The binder, a nanobody, covers a surface of helices, strands and loops on an SRPBCC family protein from the Terrabacteria group, where hydrophobic side chains lie among charged ones. All structures and binding effects here come from computation, not measurement.

Target sequence: MVDFSYSTETDINASPQAIFDIVSDLTRHPELAGSDEIKSVTQAPAGAVKAGTQIHADETVVMGDGSTMDLTADSIVVTYDPPKSFSWIVNPALPEQVRRMQWWFNLSSQDGGTKVVHEVEIDWGDIQHEMLIGLRDNYEQIRAGVVRSGMDKTLENLQRIAGA

Starting nanobody: QVQLQESGGGLEQPGGSLRLSCATSGVSFSRSLIGWYRQAPGKQRELVATFLSRSIIKYADFVEGRFTISRDNAKNTVYLQMNGLRPEDTAVYYCHALILGKDDFSLNEYWGQGTQVTVSS

The two are predicted to dock like this:
Amino acid sequence: MVDFSYSTETDINASPQAIFDIVSDLTRHPELAGSDEIKSVTQAPAGAVKAGTQIHADETVVMGDGSTMDLTADSIVVTYDPPKSFSWIVNPALPEQVRRMQWWFNLSSQDGGTKVVHEVEIDWGDIQHEMLIGLRDNYEQIRAGVVRSGMDKTLENLQRIAGA
Amino acid sequence: QVQLQESGGGLEQPGGSLRLSCATSGVSFSRSLIGWYRQAPGKQRELVATFLSRSIIKYADFVEGRFTISRDNAKNTVYLQMNGLRPEDTAVYYCHALILGKDDFSLNEYWGQGTQVTVSS
Repeated sequence: MVDFSYSTETDINASPQAIFDIVSDLTRHPELAGSDEIKSVTQAPAGAVKAGTQIHADETVVMGDGSTMDLTADSIVVTYDPPKSFSWIVNPALPEQVRRMQWWFNLSSQDGGTKVVHEVEIDWGDIQHEMLIGLRDNYEQIRAGVVRSGMDKTLENLQRIAGA
Repeated sequence: QVQLQESGGGLEQPGGSLRLSCATSGVSFSRSLIGWYRQAPGKQRELVATFLSRSIIKYADFVEGRFTISRDNAKNTVYLQMNGLRPEDTAVYYCHALILGKDDFSLNEYWGQGTQVTVSS
């Protein structure tokens, strides 16, 4: 059961393939992500991205006192369907944290350009960790606004990158 | 680096009070679920009280209104005011932080060294 979802969309004056090449290029994610927290992304294996490609993100959070904290996230590409769809699931090896957190870019032709839909789904599953239960039960108050705002900004960034 | 240092434990009588402090460094209160766990001899660690956000606090049922969690953002310190102490509250009390990443589900957990609370019977 999906506990949280959000979808945001925009029209971009570029071909679906051009946009797909941007969103599926993992080295572009630091400039694409609306949170501005992704410092770098690496992949395994190197080379062409495909379903099953492992993603490692190094993230930096600026603390209230100006110092920084480094975090990491690991993901796996699930959908690689050029020029239509690209998706990944975050941290699939830790089901005790979340059953499925999945991100998409879905692209379709529209009037000489592309309609881009950016989506997230979270299915927490049967988590047992009391702090994660607290997060799940209060996600709208704790995190949902930040997630929605970051996704909207990701599409703004994508428009800017595609226009360059 | 995240560091959590507890203080304020000790020996008390039933009905007495203690105030625990957790000095933090490398923690952002805006990105952290931070609070207190305890572990009695022979038992697993259990949640006592935690901030889930600036304004959302979760208490374990056994607290029964006797403990209050608070924080001082300027001092980077989280407190647990413990009133109405009972022998059953005897445990090591740990400061705990879960740091929220971009994707929320990475378990970036940090623990203090613990401070002993003993309530005589």

Numbering is sequential along each chain, not by an antibody scheme. Mutations are always in the binder and are made on the template, the best design so far.

## Design 1

Problem: Binder T50 in CDR2 rests on target M131, and F105 in CDR3 on target V98 and M101. How would T50V with F105Q change the interaction?

Solution: It is predicted to weaken it. Both residues keep their partners, but glutamine puts a polar amide against hydrophobic side chains, and valine lacks threonine's hydroxyl. Either could be responsible.

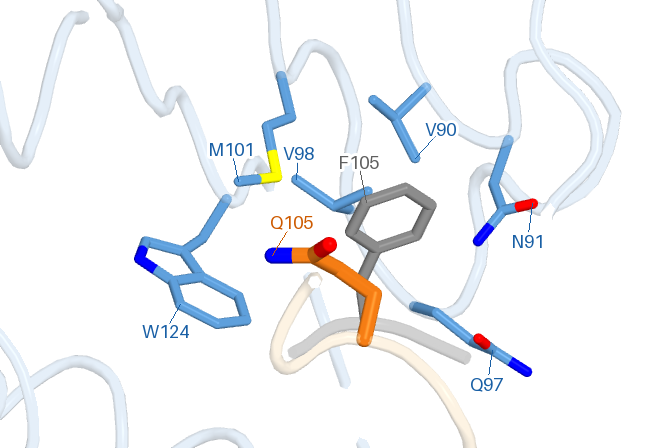
F105Q near target V98 and M101, with the old side chain gray, the new one orange and target residues blue. The close-ups each come from a single predicted structure, whose polar contacts are dashed; the text goes by what most predictions agree on, which may be fewer bonds.

## Design 2

Problem: Binder N108 in CDR3 lies against target L71. Does N108D, with T50I beside target M131, make a weaker binder?

Solution: Yes, a far weaker one by prediction. The variant cannot be placed reliably, so its contacts offer no explanation.

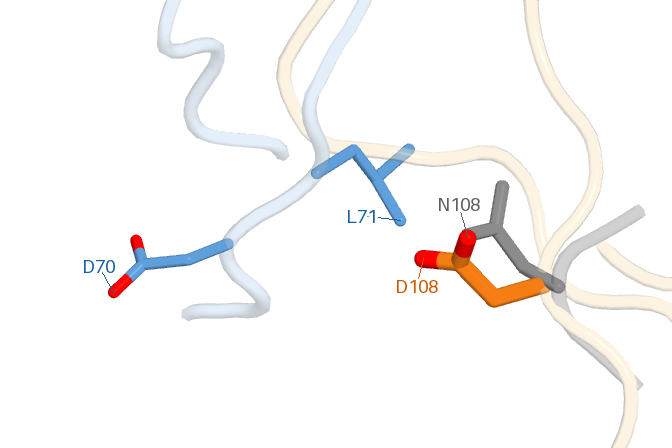
N108D laid onto the template's pose, near target D70 and L71.

## Design 3

Problem: In CDR3, H96 touches target M131, while K102 touches target I38 and hydrogen-bonds through its backbone to target E59 and R143. Should H96Y with K102N be avoided?

Solution: No, it boosts predicted binding and becomes the template. Y96 keeps its contact and hydrogen-bonds to target H129, which binder L107 and E109 release. N102 keeps the backbone bonds and adds a bond to target S35. Tyrosine's reach or removing a positive charge near R143 may help.

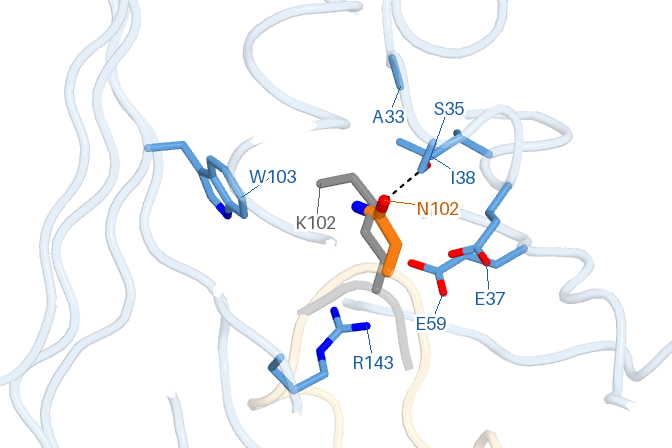
K102N among target S35, I38, E59 and R143.

## Design 4

Problem: Binder I56 in CDR2 leans on target N138 and Q141, and N108 on target L71. Would the I56S, N108V variant be preferred over the template?

Solution: No, the template is predicted to bind better. S56 hydrogen-bonds to Q141 but gives up isoleucine's packing, while V108 still meets L71. Lost bulk at 56 or the lost amide at 108 could explain it.

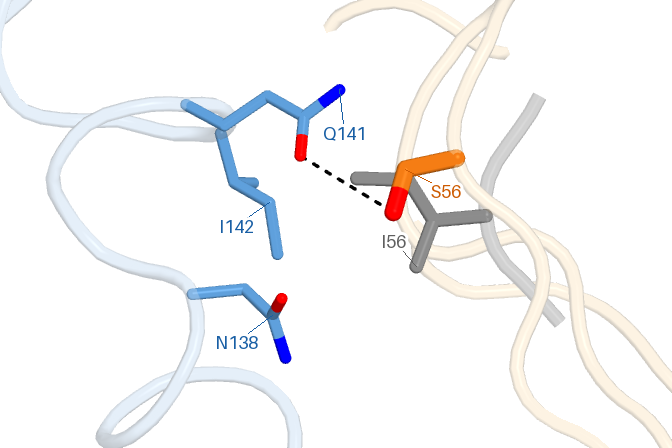
I56S beside target N138, Q141 and I142.

## Design 5

Problem: Binder R31 in CDR1 forms a salt bridge with target E37 and touches target V61, though it lies near positive target R143. E109 in CDR3 grazes target H129. Does R31D with E109P compromise binding?

Solution: Yes, in the model. D31 only brushes target G64, P109 finds no lasting partner, and binder N102 loses its hydrogen bonds. Charge reversal forfeits the salt bridge, and proline may distort CDR3.

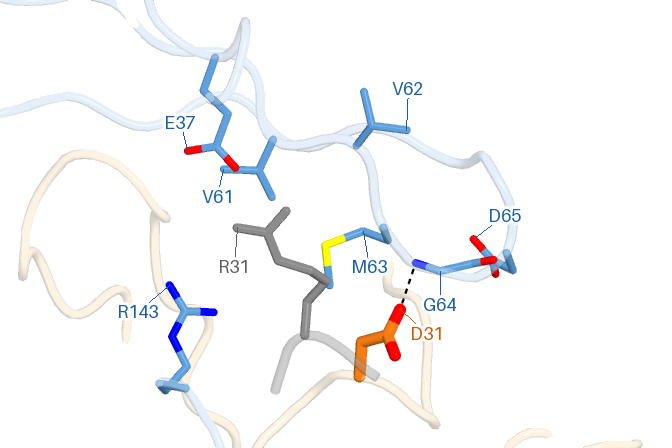
R31D near target E37, V61 and G64.

## Design 6

Problem: Binder D104 in CDR3 forms a salt bridge with target R143 and a hydrogen bond with target Y139. How would D104Q, with I56Y beside target N138 and Q141, change the interaction?

Solution: It is predicted to weaken it greatly. Y56 keeps its partners and hydrogen-bonds to N138, but Q104 loses both polar links and settles against target V90. Those losses may matter, though tyrosine's bulk cannot be excluded.

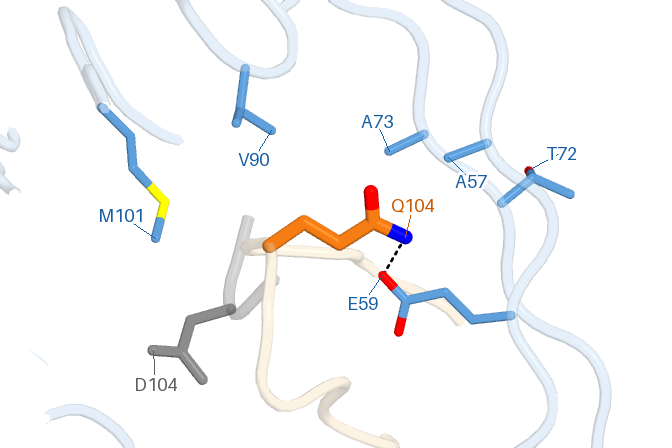
D104Q near target E59, A73 and V90, with the old binder laid onto the new pose.

## Design 7

Problem: Binder L33 in CDR1 contacts target M131, and L107 in CDR3 contacts target L94 and L132. Does L33M with L107I make a weaker binder?

Solution: No, predicted binding is about the same, and the template stays. M33 also reaches target L135, and I107 keeps leucine's partners. Both swaps preserve hydrophobic character and approximate size, which probably explains the tolerance.

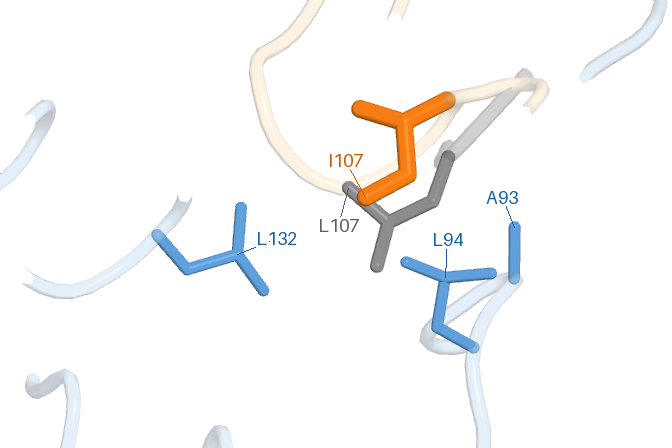
L107I beside target A93, L94 and L132.

## Design 8

Problem: Binder S53 in CDR2 just reaches target I142, and L107 lies on target L94 and L132. Should S53P with L107G be avoided?

Solution: No, computed binding rises, and this becomes the template. Proline's nonpolar ring sits against I142, joined by binder R54. G107 forms a backbone-to-backbone hydrogen bond with target A93, perhaps because dropping the side chain lets the loop approach. The pair shares the credit.

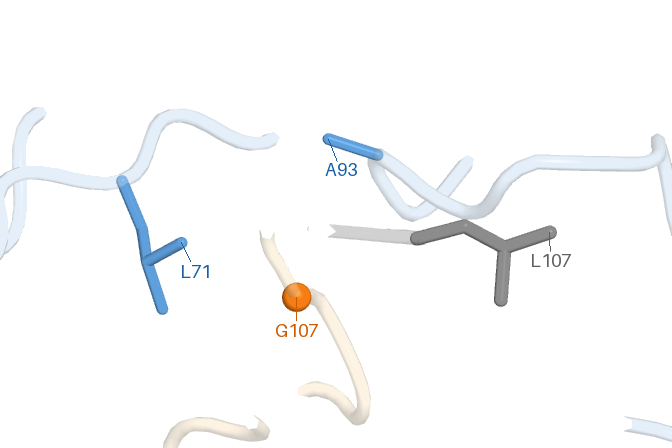
L107G near target L71 and A93, with the old binder laid onto the new pose.

## Design 9

Problem: Binder T50 still touches target M131. Would T50I alone be preferred over the template?

Solution: No, the prediction favors the template. I50 still meets M131, but binder L33 leaves target L135 and binder R54 leaves target I142. Since designs with valine or isoleucine here all lose ground, threonine's hydroxyl may matter more than added hydrophobicity.

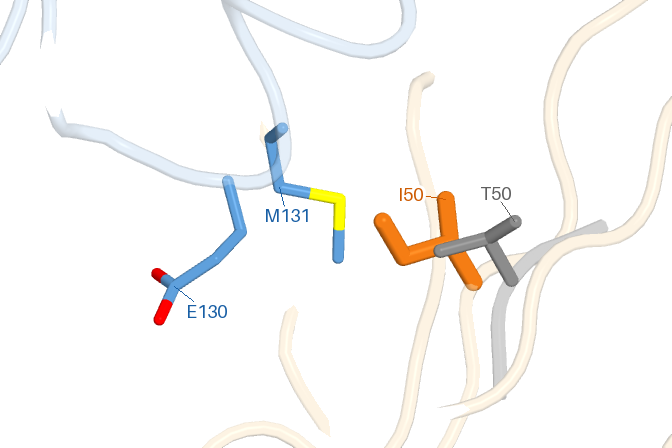
T50I beside target E130 and M131.

## Design 10

Problem: Binder L33 spans target M131 and L135, and G107 bonds to the backbone of target A93. Does L33A with G107N compromise binding?

Solution: Yes, modelled binding falls, and the pose shifts. A33 reaches only M131, and N107 loses the backbone bond. Both reduced hydrophobic cover and crowding near A93 are plausible causes.

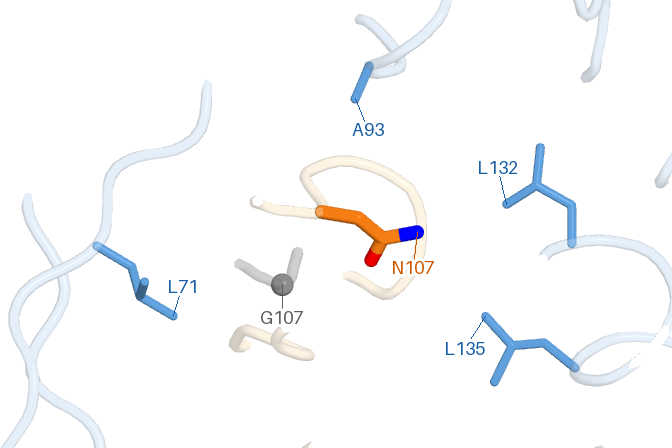
G107N near target L71, A93 and L132.

## Design 11

Problem: Binder F105 now nestles among target M101, I122 and V147. How would F105V change the interaction?

Solution: It is expected to weaken it. V105 keeps M101, moves toward target V90, V98 and W124, and bonds to the backbone of target A93, while binder G101 loses its bond to target R143. The large ring probably fills its site in a way valine cannot.

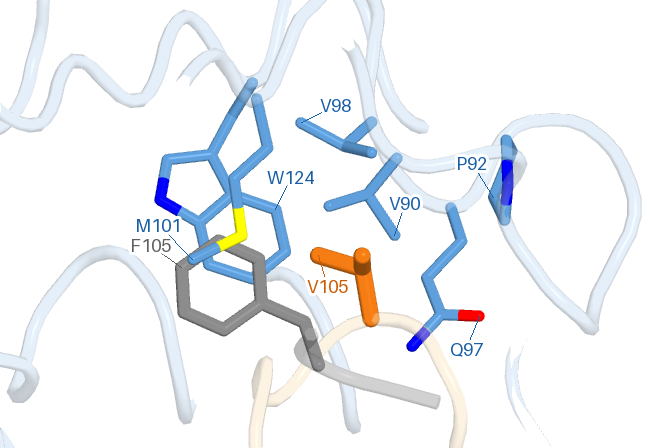
F105V among target V90, V98, M101 and W124, with the old binder laid onto the new pose.

## Design 12

Problem: Binder L52 in CDR2 lies over target G134. Does L52I make a weaker binder?

Solution: Yes, weaker by prediction. I52 keeps G134 and adds target I142, while binder S106 loses its packing against target A93. These contacts explain little; branching nearer the backbone may fit poorly against the helix.

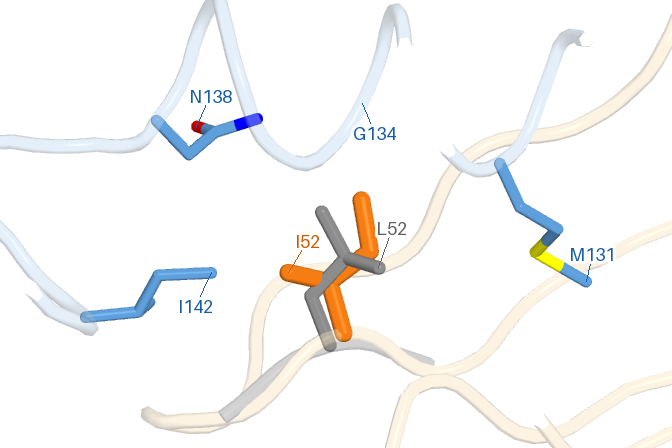
L52I beside target G134, N138 and I142.

## Design 13

Problem: In CDR3, the backbone of G101 bonds to target R143, and that of G107 to target A93. Should G101E with G107L be avoided?

Solution: Yes, predicted binding drops sharply. E101 keeps its bond but brings a negative charge near target E59. L107 contacts target Q97 and L132 and loses the A93 bond. Repulsion and a displaced loop may both contribute.

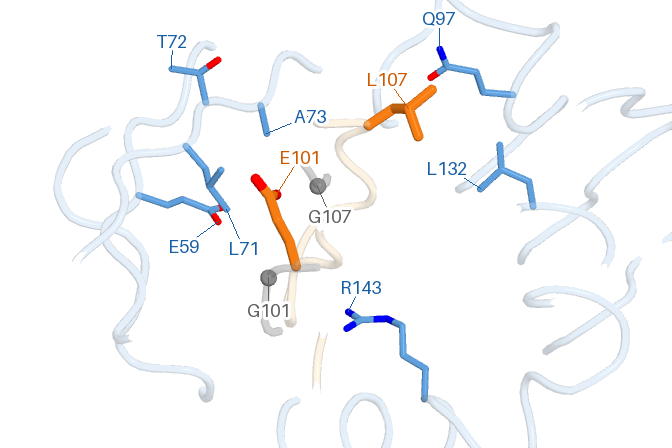
G101E and G107L near target E59, Q97, L132 and R143.

## Design 14

Problem: Binder D103 in CDR3 hydrogen-bonds to target S35 and touches target I38, despite lying near acidic target E59. Would D103N, with L52I over target G134, be preferred over the template?

Solution: No, the template is predicted to bind far better. I52 again adds target I142. N103 moves to target V90, M101 and W103, and binder N102 loses its bonds to target E37. L52I alone costs less, suggesting that the carboxylate helps anchor CDR3 at the S35 loop.

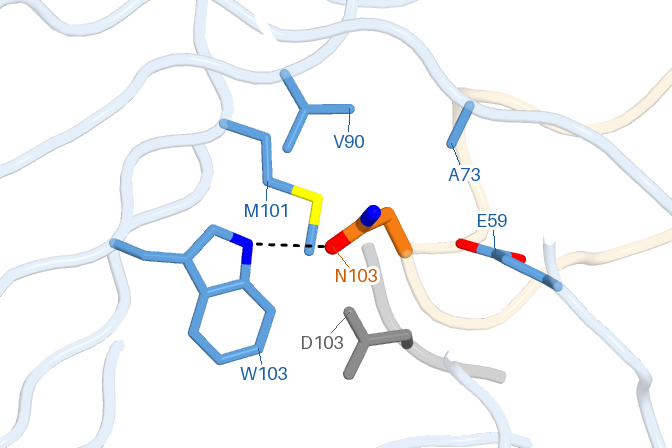
D103N near target V90, M101 and W103, with the old binder laid onto the new pose.

## Design 15

Problem: Binder G107 bonds to the backbone of target A93. Does G107A alone compromise binding?

Solution: Yes, computed binding declines. A107 only skims target L71 and A93, and the bond disappears, as with asparagine and leucine. Even a methyl group seems to prevent the close approach or backbone shape that glycine allows.

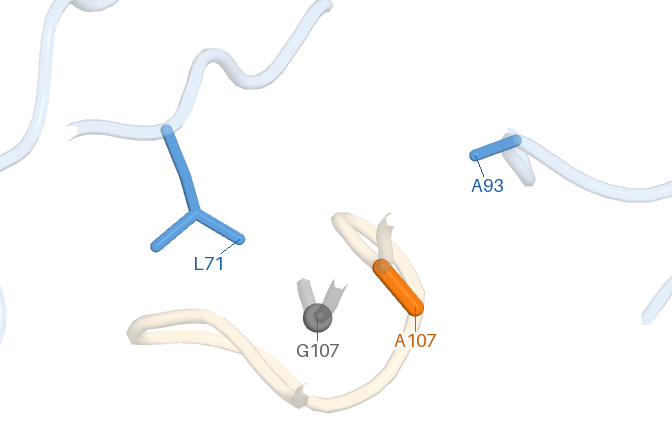
G107A beside target L71 and A93.

## Design 16

Problem: In this template, binder D104 sits against target A73 and V90, close to acidic target E59. How would D104T change the interaction?

Solution: It is predicted to strengthen it, and the mutation is kept. T104 hydrogen-bonds to E59 through side chain and backbone, and still touches A73. A short, neutral hydroxyl group probably turns repulsion into attraction. Neutrality alone may not suffice, since the longer glutamine, tried with I56Y on an earlier template, made no such bond.

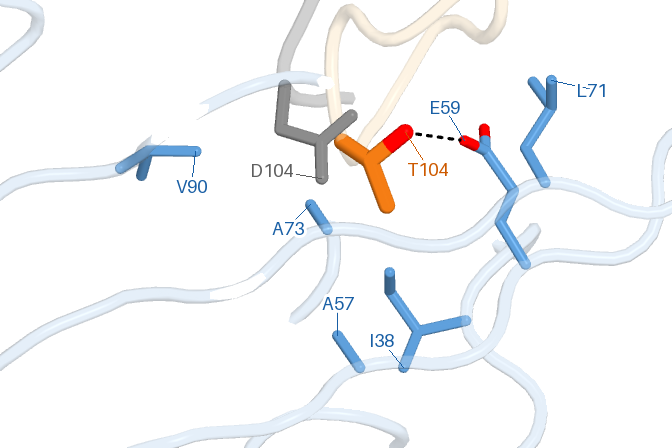
D104T near target E59, A73 and V90.

## What this target wants

The best design carries S53P, H96Y, K102N, D104T and L107G. It has a confidently modelled interface and is predicted to bind far better than the start.

Final nanobody: QVQLQESGGGLEQPGGSLRLSCATSGVSFSRSLIGWYRQAPGKQRELVATFLPRSIIKYADFVEGRFTISRDNAKNTVYLQMNGLRPEDTAVYYCYALILGNDTFSGNEYWGQGTQVTVSS

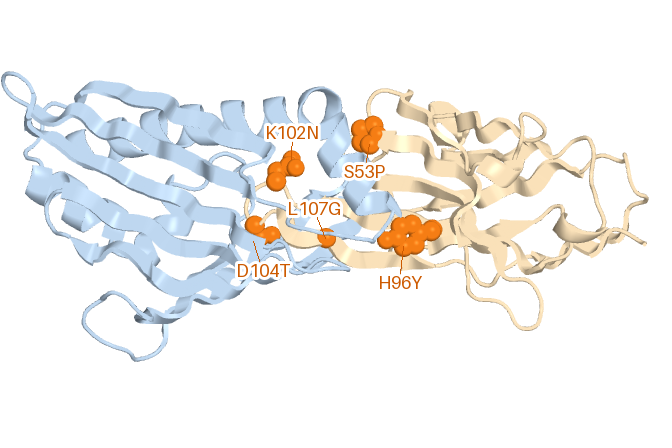
The whole final complex, with the target pale blue, the binder pale orange and side chains that differ from the start as orange spheres.

CDR3 carries much of the interface. The predictions favor compact polar residues at binder positions 102 to 104: asparagine bonding to target R143, aspartate bonding to the backbone of target G34 to E37, and threonine pairing with target E59. They also favor phenylalanine at 105, against target M101, W103 and V147, and glycine at 107, against the backbone of target A93.

Along the target's helical face, the favored design places binder L33, T50 and Y96 on target M131, and binder L52 and P53 on target I142. Binder I56 covers target N138 and Q141, while binder R31 pairs with target E37. Support for several of these comes only from paired mutations.

The predictions argue against isoleucine at binder 50 or 52, shrinking 105, adding a side chain at 107 and, less directly, neutralizing D103 or placing an acid at 101. Near target E59, charge must be judged position by position.